Client: A phenylalanine flanked by methionines marks this site on the target, an SCP2 sterol-binding domain-containing protein from Bacteroidota.

The target sequence is: MDLTTATQKVQEKLQAAAGSLDATVKFVLGSEGTVFLNGNTNEVSNEDQDAQCTVMMEMADFHSMMDGDLNPMSAFMGGQMKIEGDMSVAMKLSSIFG

The starting minibinder, 74 residues long, is: SEPEAIGNILNAAKVVEPAFVEFYEEGPSEEAERLVNEIRELIAGVEAGEMTLSETRSTLQNIMDRFIALVFAQ

In silico complex, binder last:
Amino acid sequence: MDLTTATQKVQEKLQAAAGSLDATVKFVLGSEGTVFLNGNTNEVSNEDQDAQCTVMMEMADFHSMMDGDLNPMSAFMGGQMKIEGDMSVAMKLSSIFG
Amino acid sequence: SEPEAIGNILNAAKVVEPAFVEFYEEGPSEEAERLVNEIRELIAGVEAGEMTLSETRSTLQNIMDRFIALVFAQ
Repeated sequence: MDLTTATQKVQEKLQAAAGSLDATVKFVLGSEGTVFLNGNTNEVSNEDQDAQCTVMMEMADFHSMMDGDLNPMSAFMGGQMKIEGDMSVAMKLSSIFG
Repeated sequence: SEPEAIGNILNAAKVVEPAFVEFYEEGPSEEAERLVNEIRELIAGVEAGEMTLSETRSTLQNIMDRFIALVFAQ
């Protein structure tokens, strides 16, 4: 999976959530780049901006998560996903991306 | 390996414990207090070498499920 595809999948999940995320989130996908979400505007970009919640994981694990092969909670407990910032925002991500 | 898996779960527990405390302080409730106590007991038990992988995983999963339910009940 490349960054462009990852960005599209994130956009699809955010749109499906229909405004349930009132926050900014940044996915740092190893060396592949960044996917920044603004849940208030439903916009996604690849700019590396500060976010209320930062999620760090390798692209391969991100791909597995987006395919339904890796549960977000399992990834967090397993160490594949690291989270910094607002944990209440992170909990909403579990609902949206799970 | 089992030690690595337990270590990952321990690290996850240590990351969320401050968030549990903050949530409790912002809106005290009996369930929020129980979750703070339980996450701290889990961390202590794992660090003391008193827990298997199965116990560690199931305990944190239960604690996390309850915390998520509490947050979304708001």

How do they meet?

Consultant: Every structure and outcome here is computed rather than measured, with each substitution judged from a prediction of the complex. The binder's first and third helices lie against a mostly helical patch that includes the target's F76, M73, M77, M87 and M91. The starting design is the current lead until a variant outranks it.

Client: In the binder's first helix, A12 touches target F76 and A19 touches target M87. Is A12I/A19F likely to hurt the interaction?

Consultant: Yes, it is predicted to hurt. The design has no reliable placement on the target, so its new contacts are unknown. The larger side chains may not fit where the alanines sit, though either could be responsible.

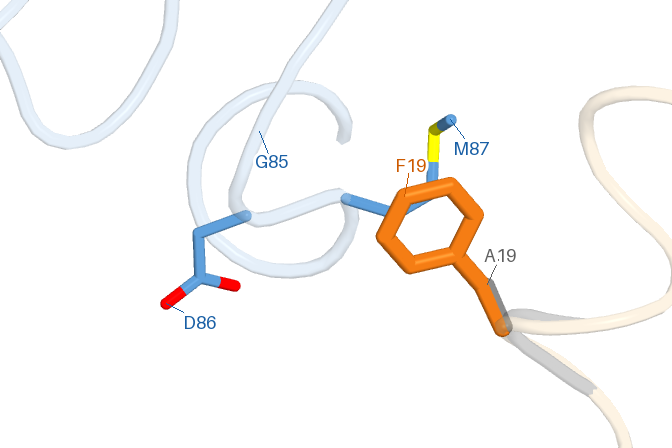
A19F is overlaid on the earlier pose near target G85, D86 and M87, with the old side chain gray, the new one orange and target residues blue. Here and below, any dashes link polar atoms that lie close in one sampled model; the description keeps to bonds found in a majority of the models.

Client: In the third helix, Q61 rests on target M77, and M64 on target M73 and M91. How would binding shift with Q61Y/M64R?

Consultant: It is expected to weaken, and no trustworthy complex emerges. Arginine would bring a charge among greasy methionines, a plausible penalty that cannot be separated from the tyrosine's effect.

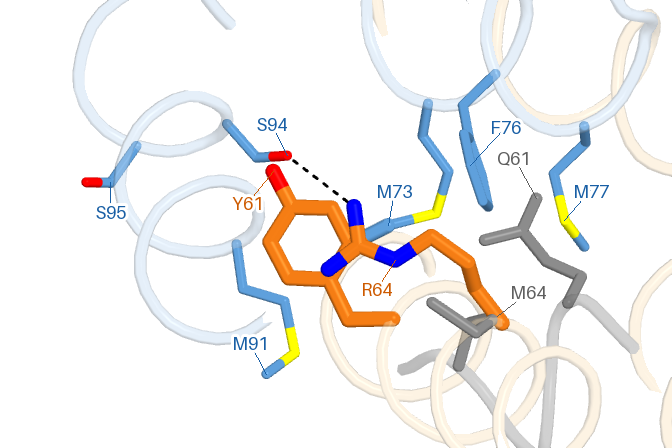
Q61Y/M64R is shown with target M73, F76, M77 and M91.

Client: Binder A12 meets target F76, while F72, late in the third helix, meets target K92 and S95. Does A12V/F72D weaken or strengthen binding?

Consultant: It weakens predicted binding and leaves the pose uncertain. Aspartate might seem a partner for lysine, but the ring it replaces may depend on the lysine's hydrocarbon stem. Valine could also crowd position 12.

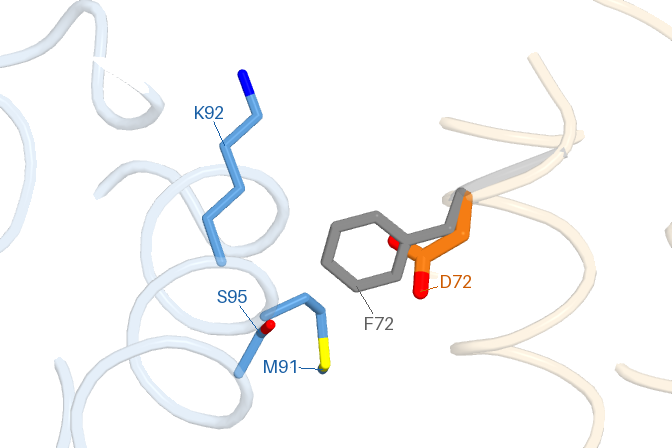
F72D is overlaid on the earlier pose beside target M91, K92 and S95.

Client: R57, in the binder's third helix, only grazes target M77. Can you tell me how binding shifts, if at all, with R57P?

Consultant: The prediction shifts downward, with no dependable contacts to inspect. Proline lacks the backbone hydrogen that helices use for bonding, so a disturbed helix is a likelier cause than the loss of a marginal contact.

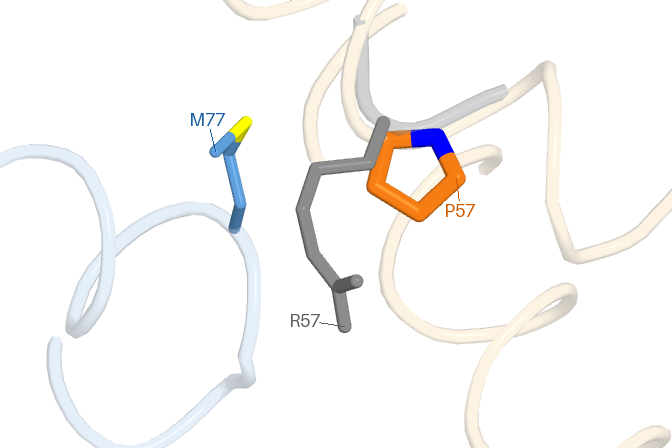
R57P is shown beside target M77.

Client: Binder V16, in the first helix, touches target F76 and M87, and L60, in the third, touches target M77. True or false: V16M/L60W and the current lead should bind about equally?

Consultant: False; the variant is predicted to bind worse. Its position on the target is unresolved. Both side chains grow, and either might hold the helices away from the surface.

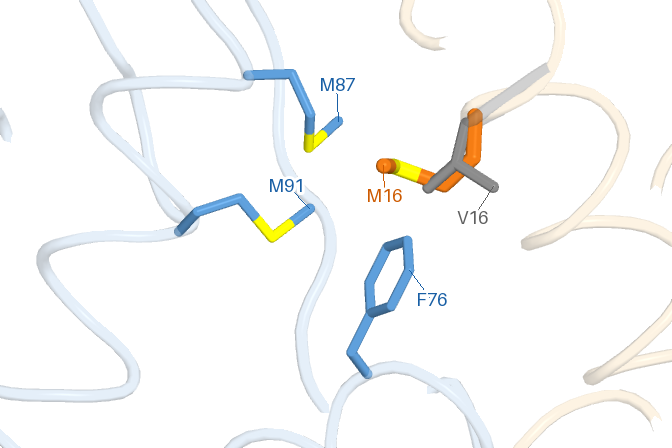
V16M is overlaid on the earlier pose near target F76, M87 and M91.

Client: Consider L60V/F72L, where the binder's leucine meets target M77 and its phenylalanine meets target K92 and S95. Does it raise, lower or preserve binding?

Consultant: It lowers computed binding, without a clear pose. Both replacements remain hydrophobic but are smaller, so one or both may fall short of the target.

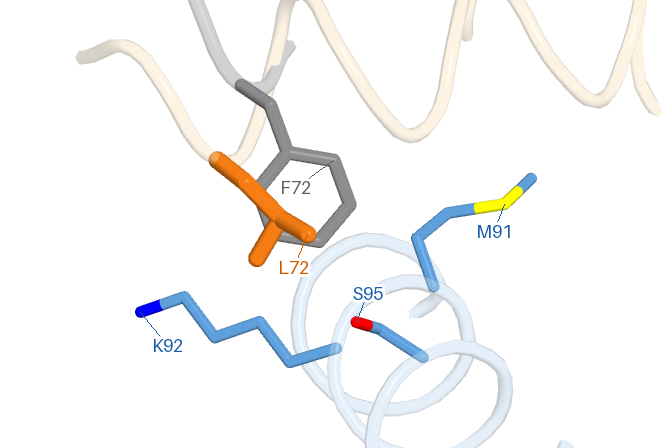
F72L is shown with target M91, K92 and S95.

Client: Third-helix residues M64 and F67 share target M91, and M64 also reaches target M73. Is M64Y/F67L likely to hurt?

Consultant: Yes, the modelled interaction suffers, and the arrangement is too uncertain to read. Trading a flexible chain for a ring, and a nearby ring for leucine, may spoil the fit around M91.

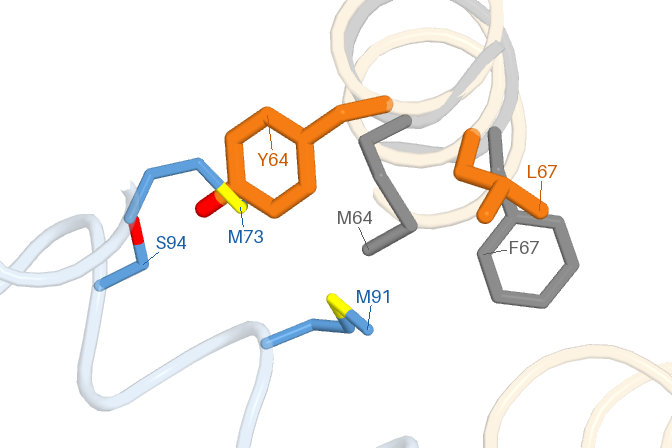
M64Y/F67L is overlaid on the earlier pose near target M73, M91 and S94.

Client: First-helix V15 lies against target F76 and M87, and binder L60 against target M77. What happens to binding with V15M/L60Y?

Consultant: It is predicted to weaken, with no settled placement. Position 60 may prefer leucine, but valine, tryptophan and tyrosine each come with another substitution, so that stays a guess.

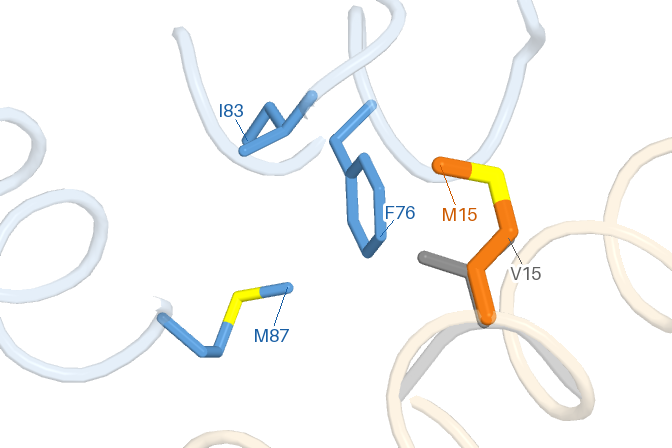
V15M is overlaid on the earlier pose beside target F76, I83 and M87.

Client: Does V16Y alone, replacing a binder valine that touches target F76 and M87, strengthen or weaken binding?

Consultant: It weakens binding in the prediction. The new contacts cannot be assigned, but the loss belongs to this one position. A large ring with a polar tip probably fits poorly in the valine's space.

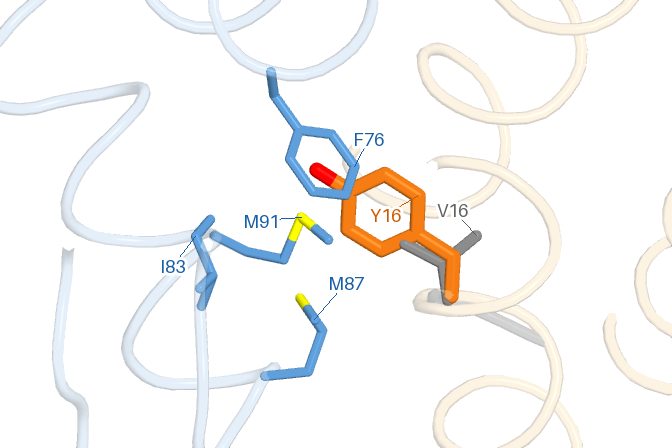
V16Y is overlaid on the earlier pose among target F76, I83, M87 and M91.

Client: Its neighbour V15 touches the same two target residues. Which way, if any, does binding move with V15F?

Consultant: Expected binding moves downward, and the binder has no convincing pose. Hydrophobic bulk alone seems insufficient here, perhaps because a rigid ring is hard to accommodate.

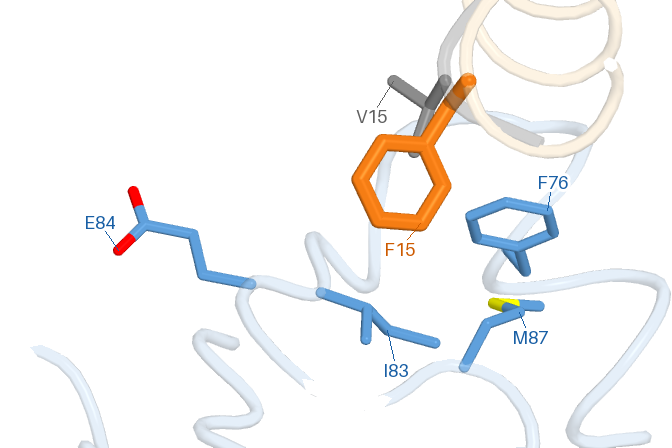
V15F is shown with target F76, I83, E84 and M87.

Client: Take that valine on target F76 and M87 again. My claim is that V15I should bind about as well as the current lead. True or false?

Consultant: True, they are predicted to be about equal, although the variant's pose is uncertain. Isoleucine keeps valine's branching and adds just one carbon, which may explain the tolerance. The starting design remains the current lead.

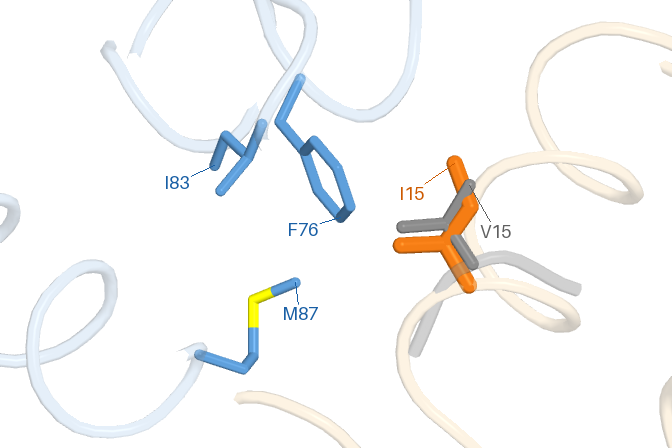
V15I is shown with target F76, I83 and M87.

Client: First-helix N8 touches target G78 and hydrogen-bonds to its backbone, while binder F72 lies on target K92 and S95. Does N8M/F72Y raise, lower or preserve binding?

Consultant: It lowers predicted binding, and the geometry is unresolved. Methionine cannot replace the asparagine's hydrogen bond, which offers one explanation; the tyrosine's added hydroxyl offers another.

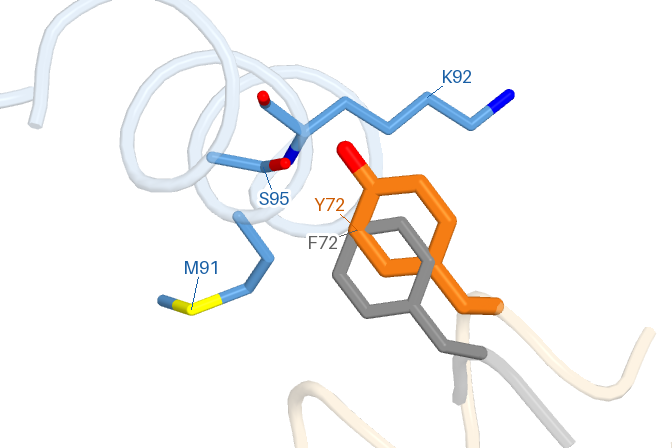
F72Y is shown beside target M91, K92 and S95.

Client: Binder F67 presses against target M91. Could you tell me whether F67V is likely to hurt?

Consultant: Yes, it is expected to hurt. No reliable pose shows why, but valine has much less reach than phenylalanine and is less comfortable in a helix. Either could loosen the packing at M91.

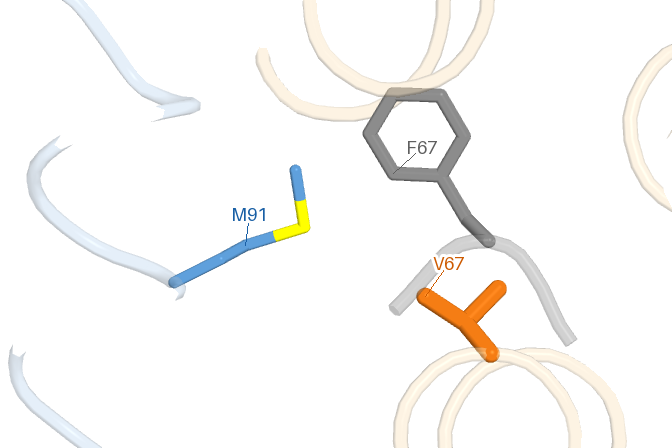
F67V is shown beside target M91.

Client: V71, in the binder's third helix, has no consistent contact with the target. How would binding shift with V71L?

Consultant: It is predicted to strengthen greatly, and this design becomes the current lead. L71 reaches target S88 and M91, and binder M64 gains a contact with target F76. The longer side chain probably bridges a gap, and leucine's preference for helices may help too.

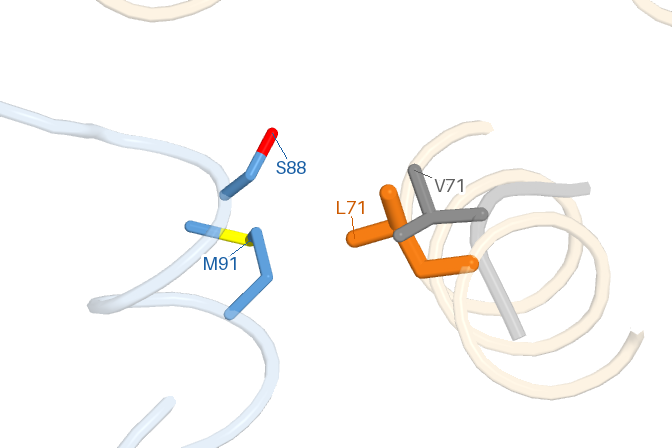
V71L is shown with target S88 and M91.

Client: With V71L carried forward, binder V15 touches target F76, and R57 just brushes target M77. Does V15Q/R57F weaken or strengthen binding?

Consultant: It strengthens modelled binding by a large margin, and both substitutions join the current lead. Q15 lies against target F76 and M87 and hydrogen-bonds to the backbone of target I83. F57 settles on target M77, as does binder I9, while binder V16 and A19 lose contact with target M87.

Glutamine offers a polar tip that valine, isoleucine, methionine and phenylalanine lack, and an aromatic ring at 57 suits a methionine partner. Both are plausible gains, but their shares are unknown.

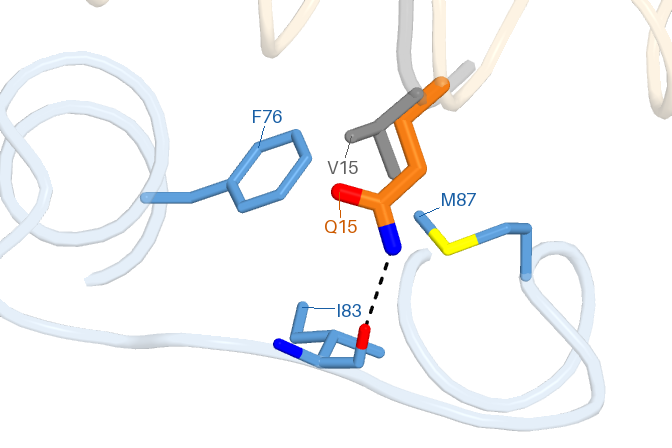
V15Q is shown with target F76, I83 and M87.

Client: In the first helix, I9 now touches target M77, and F20 touches target M91. How does binding shift, if at all, with I9F/F20S?

Consultant: It shifts sharply downward in the prediction, leaving no credible pose. Serine removes a large hydrophobic surface that may also support the binder's fold, and a ring at 9 could crowd M77. Neither is carried forward.

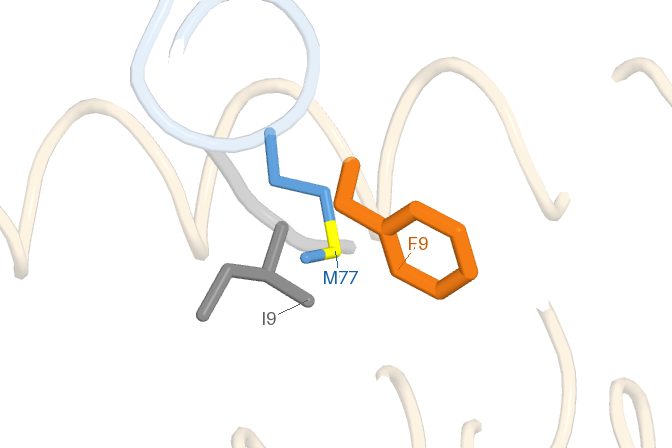
I9F is overlaid on the earlier pose beside target M77.

Client: Binder G27 sits in a loop without lasting target contact, and third-helix D65 skims target M73. True or false: G27H/D65E should bind about as well as the current lead?

Consultant: False; it is predicted to bind better and becomes the current lead. E65 rests against target M73, while H27 makes no consistent contact. Glutamate's extra carbon may improve reach and helix stability, though an indirect contribution from histidine cannot be excluded.

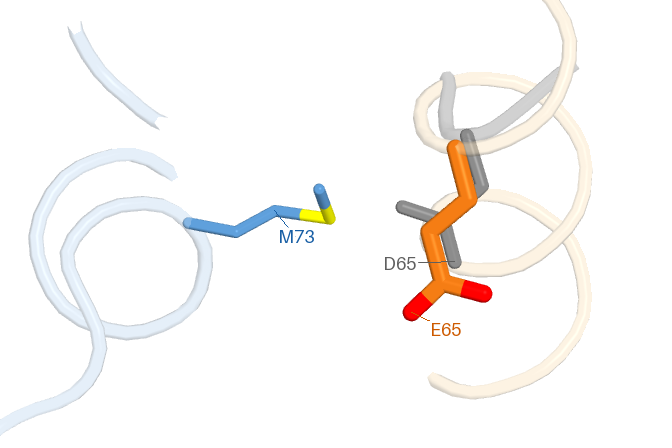
D65E is shown beside target M73.

Client: Consider I9W/M64L. Binder I9 meets target M77, and M64 spans target M73, F76 and M91. Does the pair raise, lower or preserve binding?

Consultant: It lowers predicted binding greatly. W9 still touches M77, and L64 touches M73 and M77 but misses F76 and M91. Binder A19 gains target M87, while F57 loses target S74 and Q61 loses target M73. Leucine may lack methionine's reach, or the bulky tryptophan may displace the helices.

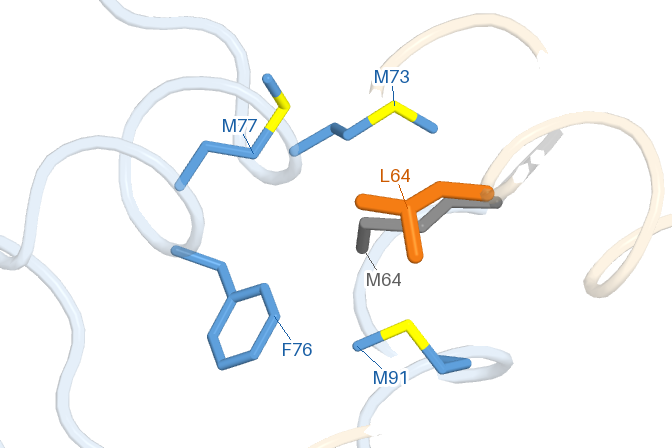
M64L is shown among target M73, F76, M77 and M91.

Client: Which design ranks best overall?

Consultant: The one carrying V15Q/G27H/R57F/D65E/V71L, which ranks far above the start and has a confidently predicted interface.

Its sequence is: SEPEAIGNILNAAKQVEPAFVEFYEEHPSEEAERLVNEIRELIAGVEAGEMTLSETFSTLQNIMERFIALLFAQ

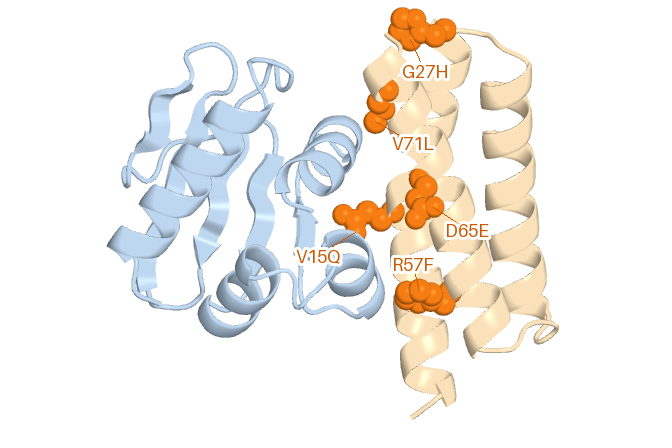
The whole final complex is shown with the target pale blue, the binder pale orange and the side chains that differ from the start as orange spheres.

Client: What does this target want from a binder?

Consultant: The predictions favor closely fitted hydrophobic side chains over the target's F76 and methionines, supported by hydrogen bonds to its backbone. On the binder's first helix, that means amides at N8 and Q15 for target G78 and I83, compact A12 and V16 against F76, and I9 against M77.

On the third helix, they favor flexible M64 across target M73, F76 and M91, aromatic F67 beside I68 on M91, and leucine at 71, which in the best design reaches target S88 and K92. Binder F57 and L60 cover target M77, the long polar chains of Q61 and E65 lie on M73, and aromatic F72 meets K92, S95 and I96. The case is clearest for L71 and F67, since most other preferences rest on paired substitutions or on contacts alone.

The predictions disfavor proline at 57, phenylalanine at 15, tyrosine at 16 and valine at 67. Less certainly, they argue against enlarging positions 9 and 12, replacing L60 or M64, and removing the rings at 20 and 72.